# Shaping a nanobody against a Cro/C1-type HTH protein

The target is a Cro/C1-type HTH DNA-binding domain-containing protein from Eubacteriales.

Target sequence: MKNKVISINDYGKVRITLKNVMDKQKISRNALARAINARFEVIDKWYNGNVEKIDADVLARICFVLECAPADIIHYEPTNNID

Starting nanobody, numbered sequentially along the chain: QWQLVESGGGLVQAGGSLRLSCTASGFLDGLFEVGWYRQTAGNEREWVAAIYIGVRTKYADSVKGRFTISRDNAKNTVYLQMNSLKPEDTAVYYCAARGFVGDRDFEIVEYWGQGTPVTVSS

Predicted structure:
Amino acid sequence: MKNKVISINDYGKVRITLKNVMDKQKISRNALARAINARFEVIDKWYNGNVEKIDADVLARICFVLECAPADIIHYEPTNNID
Amino acid sequence: QWQLVESGGGLVQAGGSLRLSCTASGFLDGLFEVGWYRQTAGNEREWVAAIYIGVRTKYADSVKGRFTISRDNAKNTVYLQMNSLKPEDTAVYYCAARGFVGDRDFEIVEYWGQGTPVTVSS
Repeated sequence: MKNKVISINDYGKVRITLKNVMDKQKISRNALARAINARFEVIDKWYNGNVEKIDADVLARICFVLECAPADIIHYEPTNNID
Repeated sequence: QWQLVESGGGLVQAGGSLRLSCTASGFLDGLFEVGWYRQTAGNEREWVAAIYIGVRTKYADSVKGRFTISRDNAKNTVYLQMNSLKPEDTAVYYCAARGFVGDRDFEIVEYWGQGTPVTVSS
């Protein structure tokens, strides 16, 4: 006798909305990268939402120079597909 | 290292205007805050205004509505337009800026200009 294993294969996603904040304030990716003393590629990943691991210092620098909270740019989006 | 050089100070009559300039030796947008401070003899420096990344600005209550801070990134220059000047605005005006240091966590450096004197006669 074997039990079936039923896996939930989607637990939602984290969405980065830094792009929206930057666009509203008319801040370019180059400007933010320079302002926080980071490589352009770091900000480019955040801007495009391609961040897999969140660097706490980068997050703190972004929040500091933009005067925002982490919740303004990082959001959890739950899935509809839980069976 | 950024160097900051102020200019535009001088003698002006009460009710008059001056525009101060602060020119940086590097990219201005590498500094997350550029501001103006002023100091009279025997007193501590007083914050006047600041401009941040993007278009965000802040002003001391004593200068709101009379002073405007702005930036020209092409010239690496921050301006302080001072209108409706009063004798109490007489001071040495300093440009100051803050930026992050290299890859070091939690380190911010302040850069200061040498000052430009402003005298407002009654």

All structures and binding outcomes here are computed predictions, and none has been measured.

## The charged rim

Does R104Y, in the binder's CDR3, help or harm binding? Neither, really, by prediction, so the starting design remains our baseline. R104 makes a backbone hydrogen bond to target R61, whereas the tyrosine finds no steady partner. Binder D105 also leaves the like-charged target D57, so a lost bond and a relieved repulsion may offset each other.

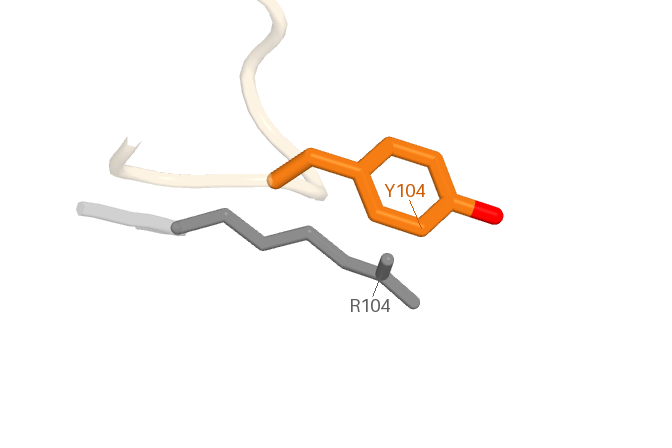
Close-up of R104Y, with the old side chain gray and the new one orange; target residues, blue in close-ups, are too distant to be drawn here. These views use one predicted model apiece and draw its polar contacts as dashes; the text counts only contacts that most of the models share.

Is G30D, in CDR1, harmful or helpful to the complex? Roughly neutral in the model, and the baseline stays. The glycine only grazes target R34 and A35, while the aspartate forms a salt bridge with R34. But binder D29 loses its own bridge to that arginine, so the mutant seems merely to trade partners.

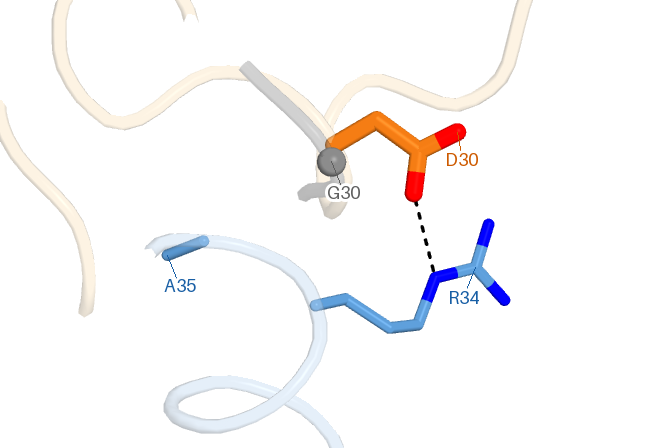
G30D beside target R34 and A35.

How should a mutant with K58Y in CDR2 and I108R in CDR3 rank against the baseline? Below it in predicted binding. Binder K58 forms a salt bridge with target E67, and binder I108 rests against target F64. The mutant cannot be placed reliably, so we can only infer the cause: one swap removes a matched charge, and the other brings a charge to a hydrophobic contact.

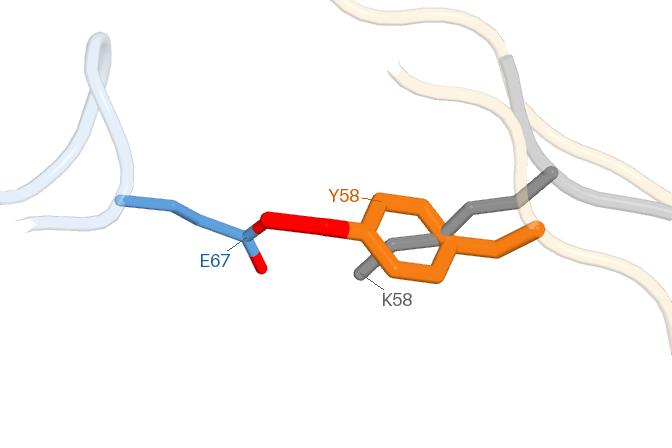
K58Y beside target E67.

## Around target F64 and V65

Do G30M in CDR1 and F100L in CDR3 together help or harm? The prediction says neither, so they are not kept. Methionine lies against target R34, which glycine only brushed. Leucine keeps the phenylalanine's contacts with target I36 and F64 but misses R61 and V65. New packing elsewhere, including binder F106 against target R61, may compensate for the smaller side chain.

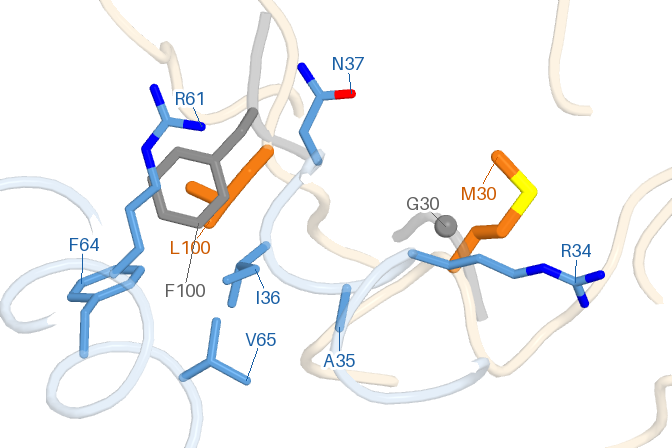
F100L and G30M with target residues including R34, I36, R61, F64 and V65.

Is F32E, in CDR1, helpful or harmful? Very harmful to predicted binding. The binder's phenylalanine sits against F64 and V65, a hydrophobic patch on a target helix, and with glutamate no dependable complex emerges. Burying a carboxylate there would strip away its water without offering a positive partner, which plausibly explains the large loss.

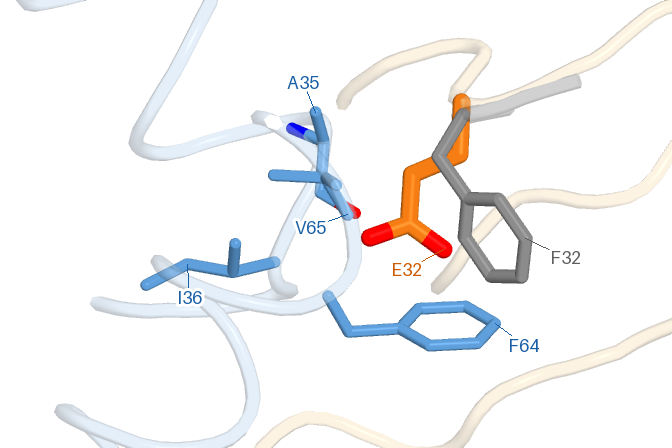
F32E, laid onto the earlier design's pose, with target A35, I36, F64 and V65.

Where does R56M, in CDR2, rank against the baseline? Below it, as computed. The arginine lies along target E67, forms a salt bridge with it, and hydrogen-bonds to the backbone of target V65. Methionine offers a long chain but neither polar interaction. That is the likely cost, although the mutant's placement is too uncertain to show it.

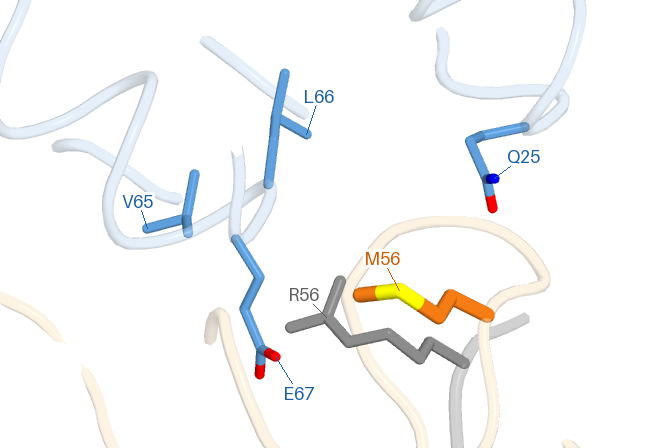
R56M among target Q25, V65, L66 and E67.

Does pairing F32L with R104W help or harm the binder? It harms predicted binding. Leucine replaces the ring that meets target F64 and V65, while tryptophan adds bulk where R104 has its backbone bond to target R61. The model settles on no trustworthy arrangement, and we cannot assign the loss to either swap alone.

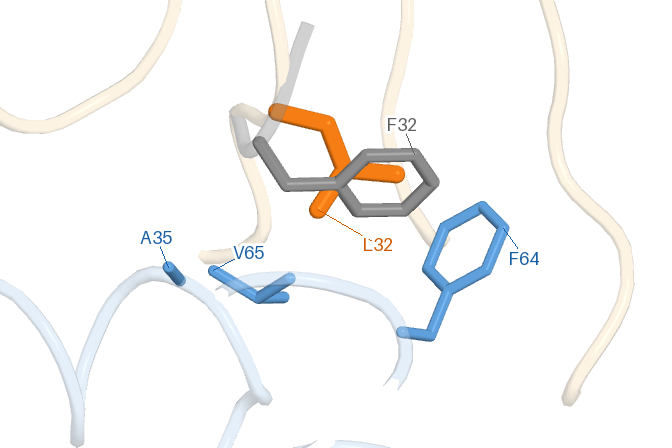
F32L with target A35, F64 and V65.

Are F100Y and D105L, both in CDR3, harmful or helpful? About neutral by prediction, and the baseline stands. Tyrosine still meets target I36, R61 and F64, but loses V65. Leucine removes the binder's negative charge beside target D57, yet hardly reaches the surface. Less repulsion may be balanced by less packing.

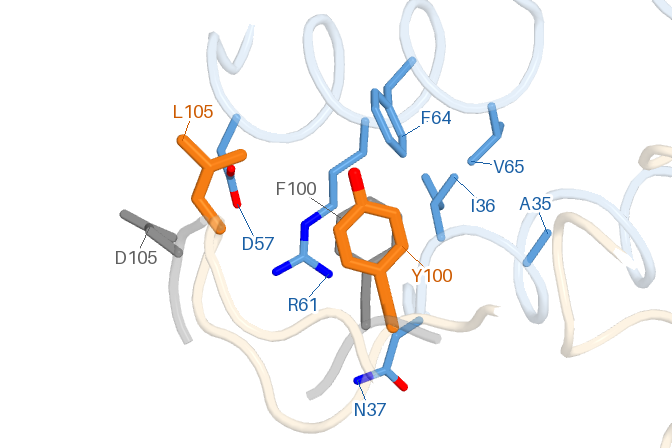
F100Y and D105L with target residues including I36, D57, R61, F64 and V65.

## The stretch from target Q25 to A35

How should F27T, in CDR1, be ranked? Level with the baseline in modelled binding, so it is not carried forward. Phenylalanine and threonine both just skim target R34. The ring probably contributes little in this design, which would explain why a small polar residue can stand in.

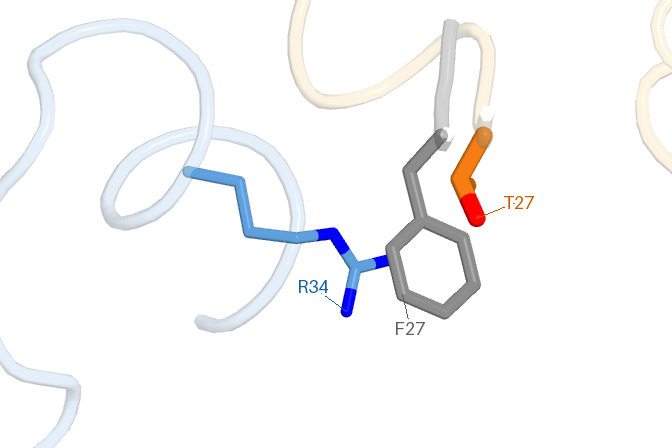
F27T beside target R34.

Do V55W in CDR2 and D105S in CDR3 help or harm? They are predicted to harm. The valine lightly touches target Q25, the aspartate sits by target D57, and the mutant yields no reliable contacts to compare. Serine should ease the repulsion, so crowding by tryptophan is a reasonable suspicion, but neither swap is tested alone.

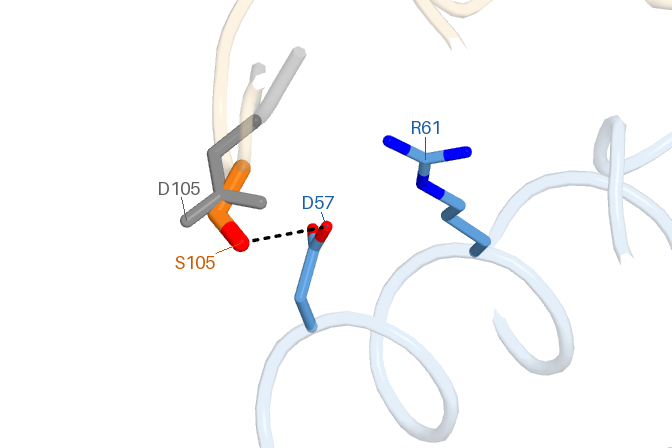
D105S near target D57 and R61.

Is V55I harmful or helpful to the complex? Helpful, the model says, and this mutant becomes the baseline. Where valine scarcely reached target Q25, isoleucine nestles against Q25 and K26 and makes a backbone-to-backbone hydrogen bond with Q25. Binder I53 also gains contact with target L66. The extra carbon appears to fill a gap and help seat CDR2.

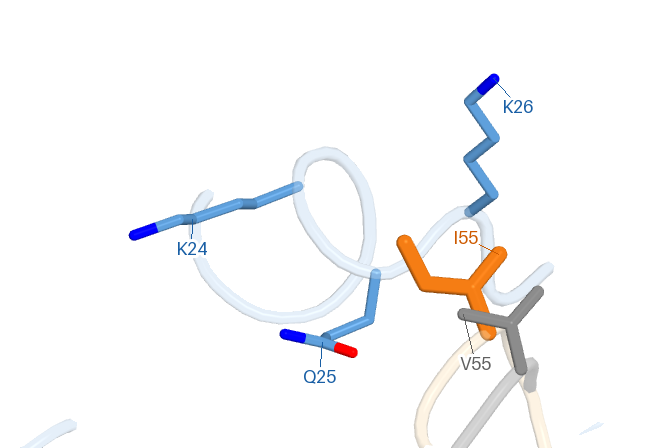
V55I with target K24, Q25 and K26.

Where does G30D with I53V, in CDR2, rank against this baseline? Above it in predicted binding, and both swaps are carried forward. Binder D30 again takes over the salt bridge to target R34 from binder D29. Valine keeps target I27 and A35, gives up L32, V65 and L66, and gains A31, while binder F106 picks up target N37.

The smaller side chain may let the loops settle more comfortably. G30D alone was neutral, which points toward I53V, but that was on an earlier baseline and the swaps may cooperate.

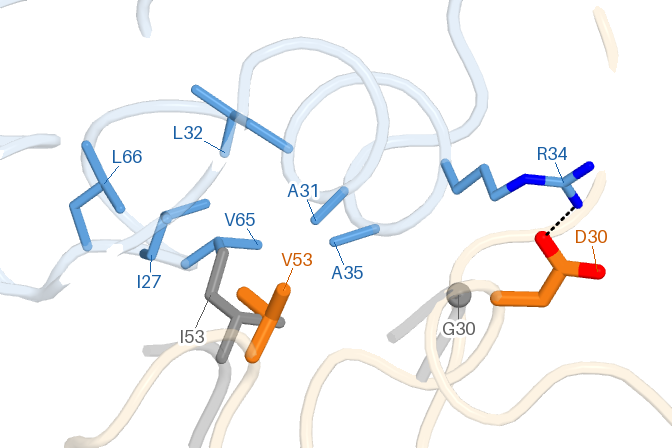
I53V and G30D with target I27, A31, L32, R34, A35, V65 and L66.

## CDR3 and target D57

Does G99R with R104Y help or harm? It harms, by prediction, and is set aside. Neither binder position holds a steady target contact in the present baseline or in the mutant, so direct contacts do not explain the result. Binder F106 does lose target N37, perhaps because replacing a flexible glycine reshapes CDR3.

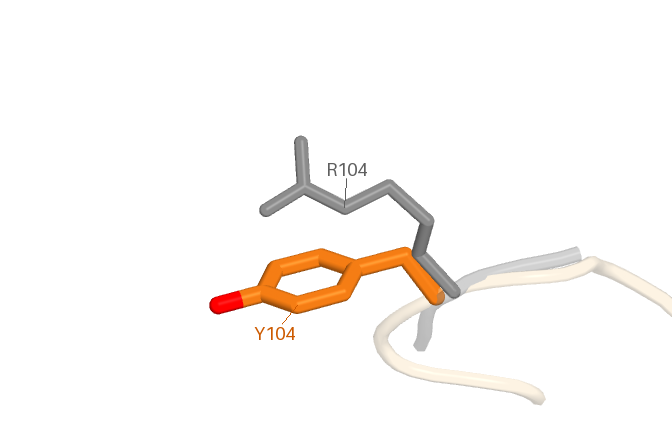
R104Y, with no target residue near enough to be drawn.

Is R104Y with D105P harmful or helpful? Helpful to the modelled complex, and both swaps join the baseline. Tyrosine now leans on target D57, where arginine had no steady partner, while position 105 has no lasting contact before or after. Proline restricts the backbone and may hold the tyrosine in place. Since R104Y brought no gain in its other settings, the credit belongs to the pair.

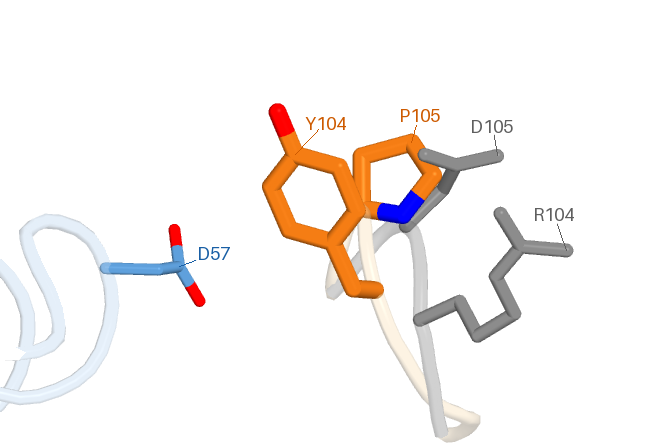
R104Y and D105P beside target D57.

## Around the helix bearing target R34

How should D29E with D30P, in CDR1, rank against the baseline? Far below it in computed binding. Binder D29 touches target A31 and R34 and shares a backbone hydrogen bond with A35, and glutamate keeps none of this. Proline still meets target R34 but cannot form the salt bridge. The longer side chain, the constrained backbone or both probably disturb the loop's fit.

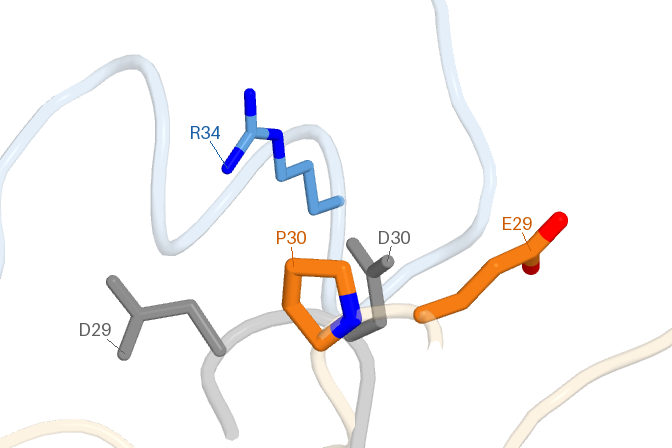
D29E and D30P near target R34, with the old binder laid onto the new pose.

Do F100Y and F106Y, in CDR3, help or harm? Together they harm predicted binding. Binder position 100 keeps target I36 and R61 but loses F64, while position 106 keeps target N37 and R61. The added hydroxyls may be awkward to accommodate together. An earlier mutant with F100Y kept F64 and ranked level, so we cannot simply blame that swap.

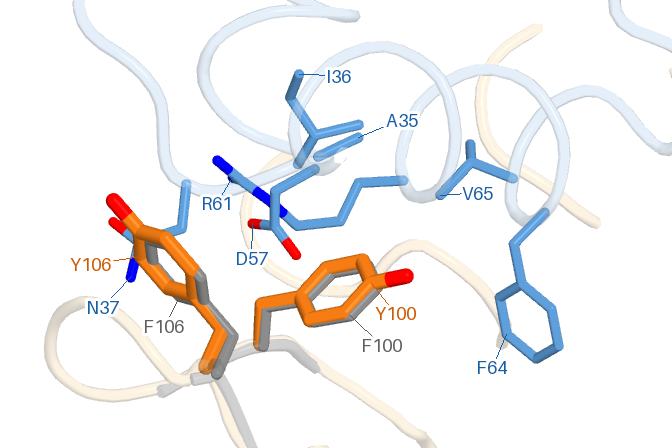
F100Y and F106Y with target residues including I36, N37, R61 and F64.

Is V53Y with K58S helpful or harmful? Severely harmful, according to the prediction. The valine fits among target I27, A31 and A35, where tyrosine may be too large, and serine cannot replace lysine's salt bridge to target E67. With no credible bound structure for the mutant, both explanations remain inferences.

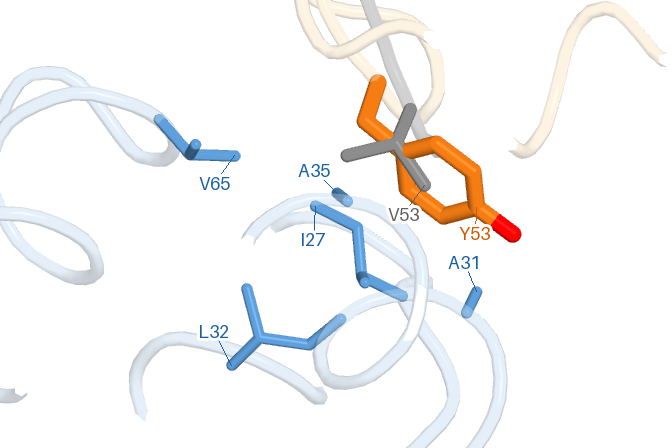
V53Y among target I27, A31, L32, A35 and V65.

Where does F27Q with V53F rank? Far below the baseline in expected binding. Binder F27 by now rests on target R34, so replacing it may cost more than it did earlier. Phenylalanine again puts a ring into valine's space by target I27, A31 and A35. Crowding would fit both aromatic swaps at 53, but neither is isolated, and this complex is also too uncertain to inspect.

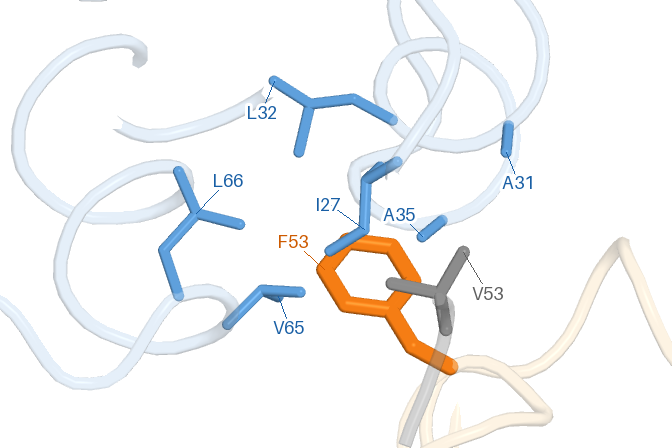
V53F among target I27, A31, L32, A35, V65 and L66.

## The whole interface

The best design carries G30D, I53V, V55I, R104Y and D105P. Its predicted binding ranks far above that of the start, and its interface is modelled with confidence.

Final sequence: QWQLVESGGGLVQAGGSLRLSCTASGFLDDLFEVGWYRQTAGNEREWVAAIYVGIRTKYADSVKGRFTISRDNAKNTVYLQMNSLKPEDTAVYYCAARGFVGDYPFEIVEYWGQGTPVTVSS

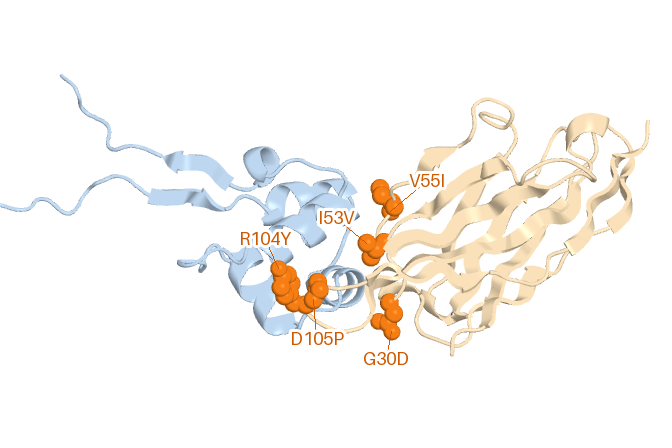
The final complex, with the target pale blue, the binder pale orange and the side chains that differ from the start as orange spheres.

So what does this target want from a binder? The predictions favor hydrophobic cover for target I36, F64 and V65, supplied by binder F32, F100 and I108. In CDR2 they favor closely sized aliphatic residues: valine at 53 against target I27, A31 and A35, and isoleucine at 55 along target Q25 and K26.

Around that core they favor complementary charges, with binder R56 and K58 facing target E67, and binder D30 facing target R34 while binder D29 holds a backbone bond to target A35. In CDR3 they favor Y104 paired with P105 near target D57, and binder F106 against target N37 and R61.

They disfavor a negative charge at binder position 32 and the loss of arginine at 56. On the less direct evidence of paired swaps, they also argue against aromatic bulk at 53 or 55, removing the lysine at 58, arginine at 99 or 108, tyrosines at both 100 and 106, and D29E combined with D30P.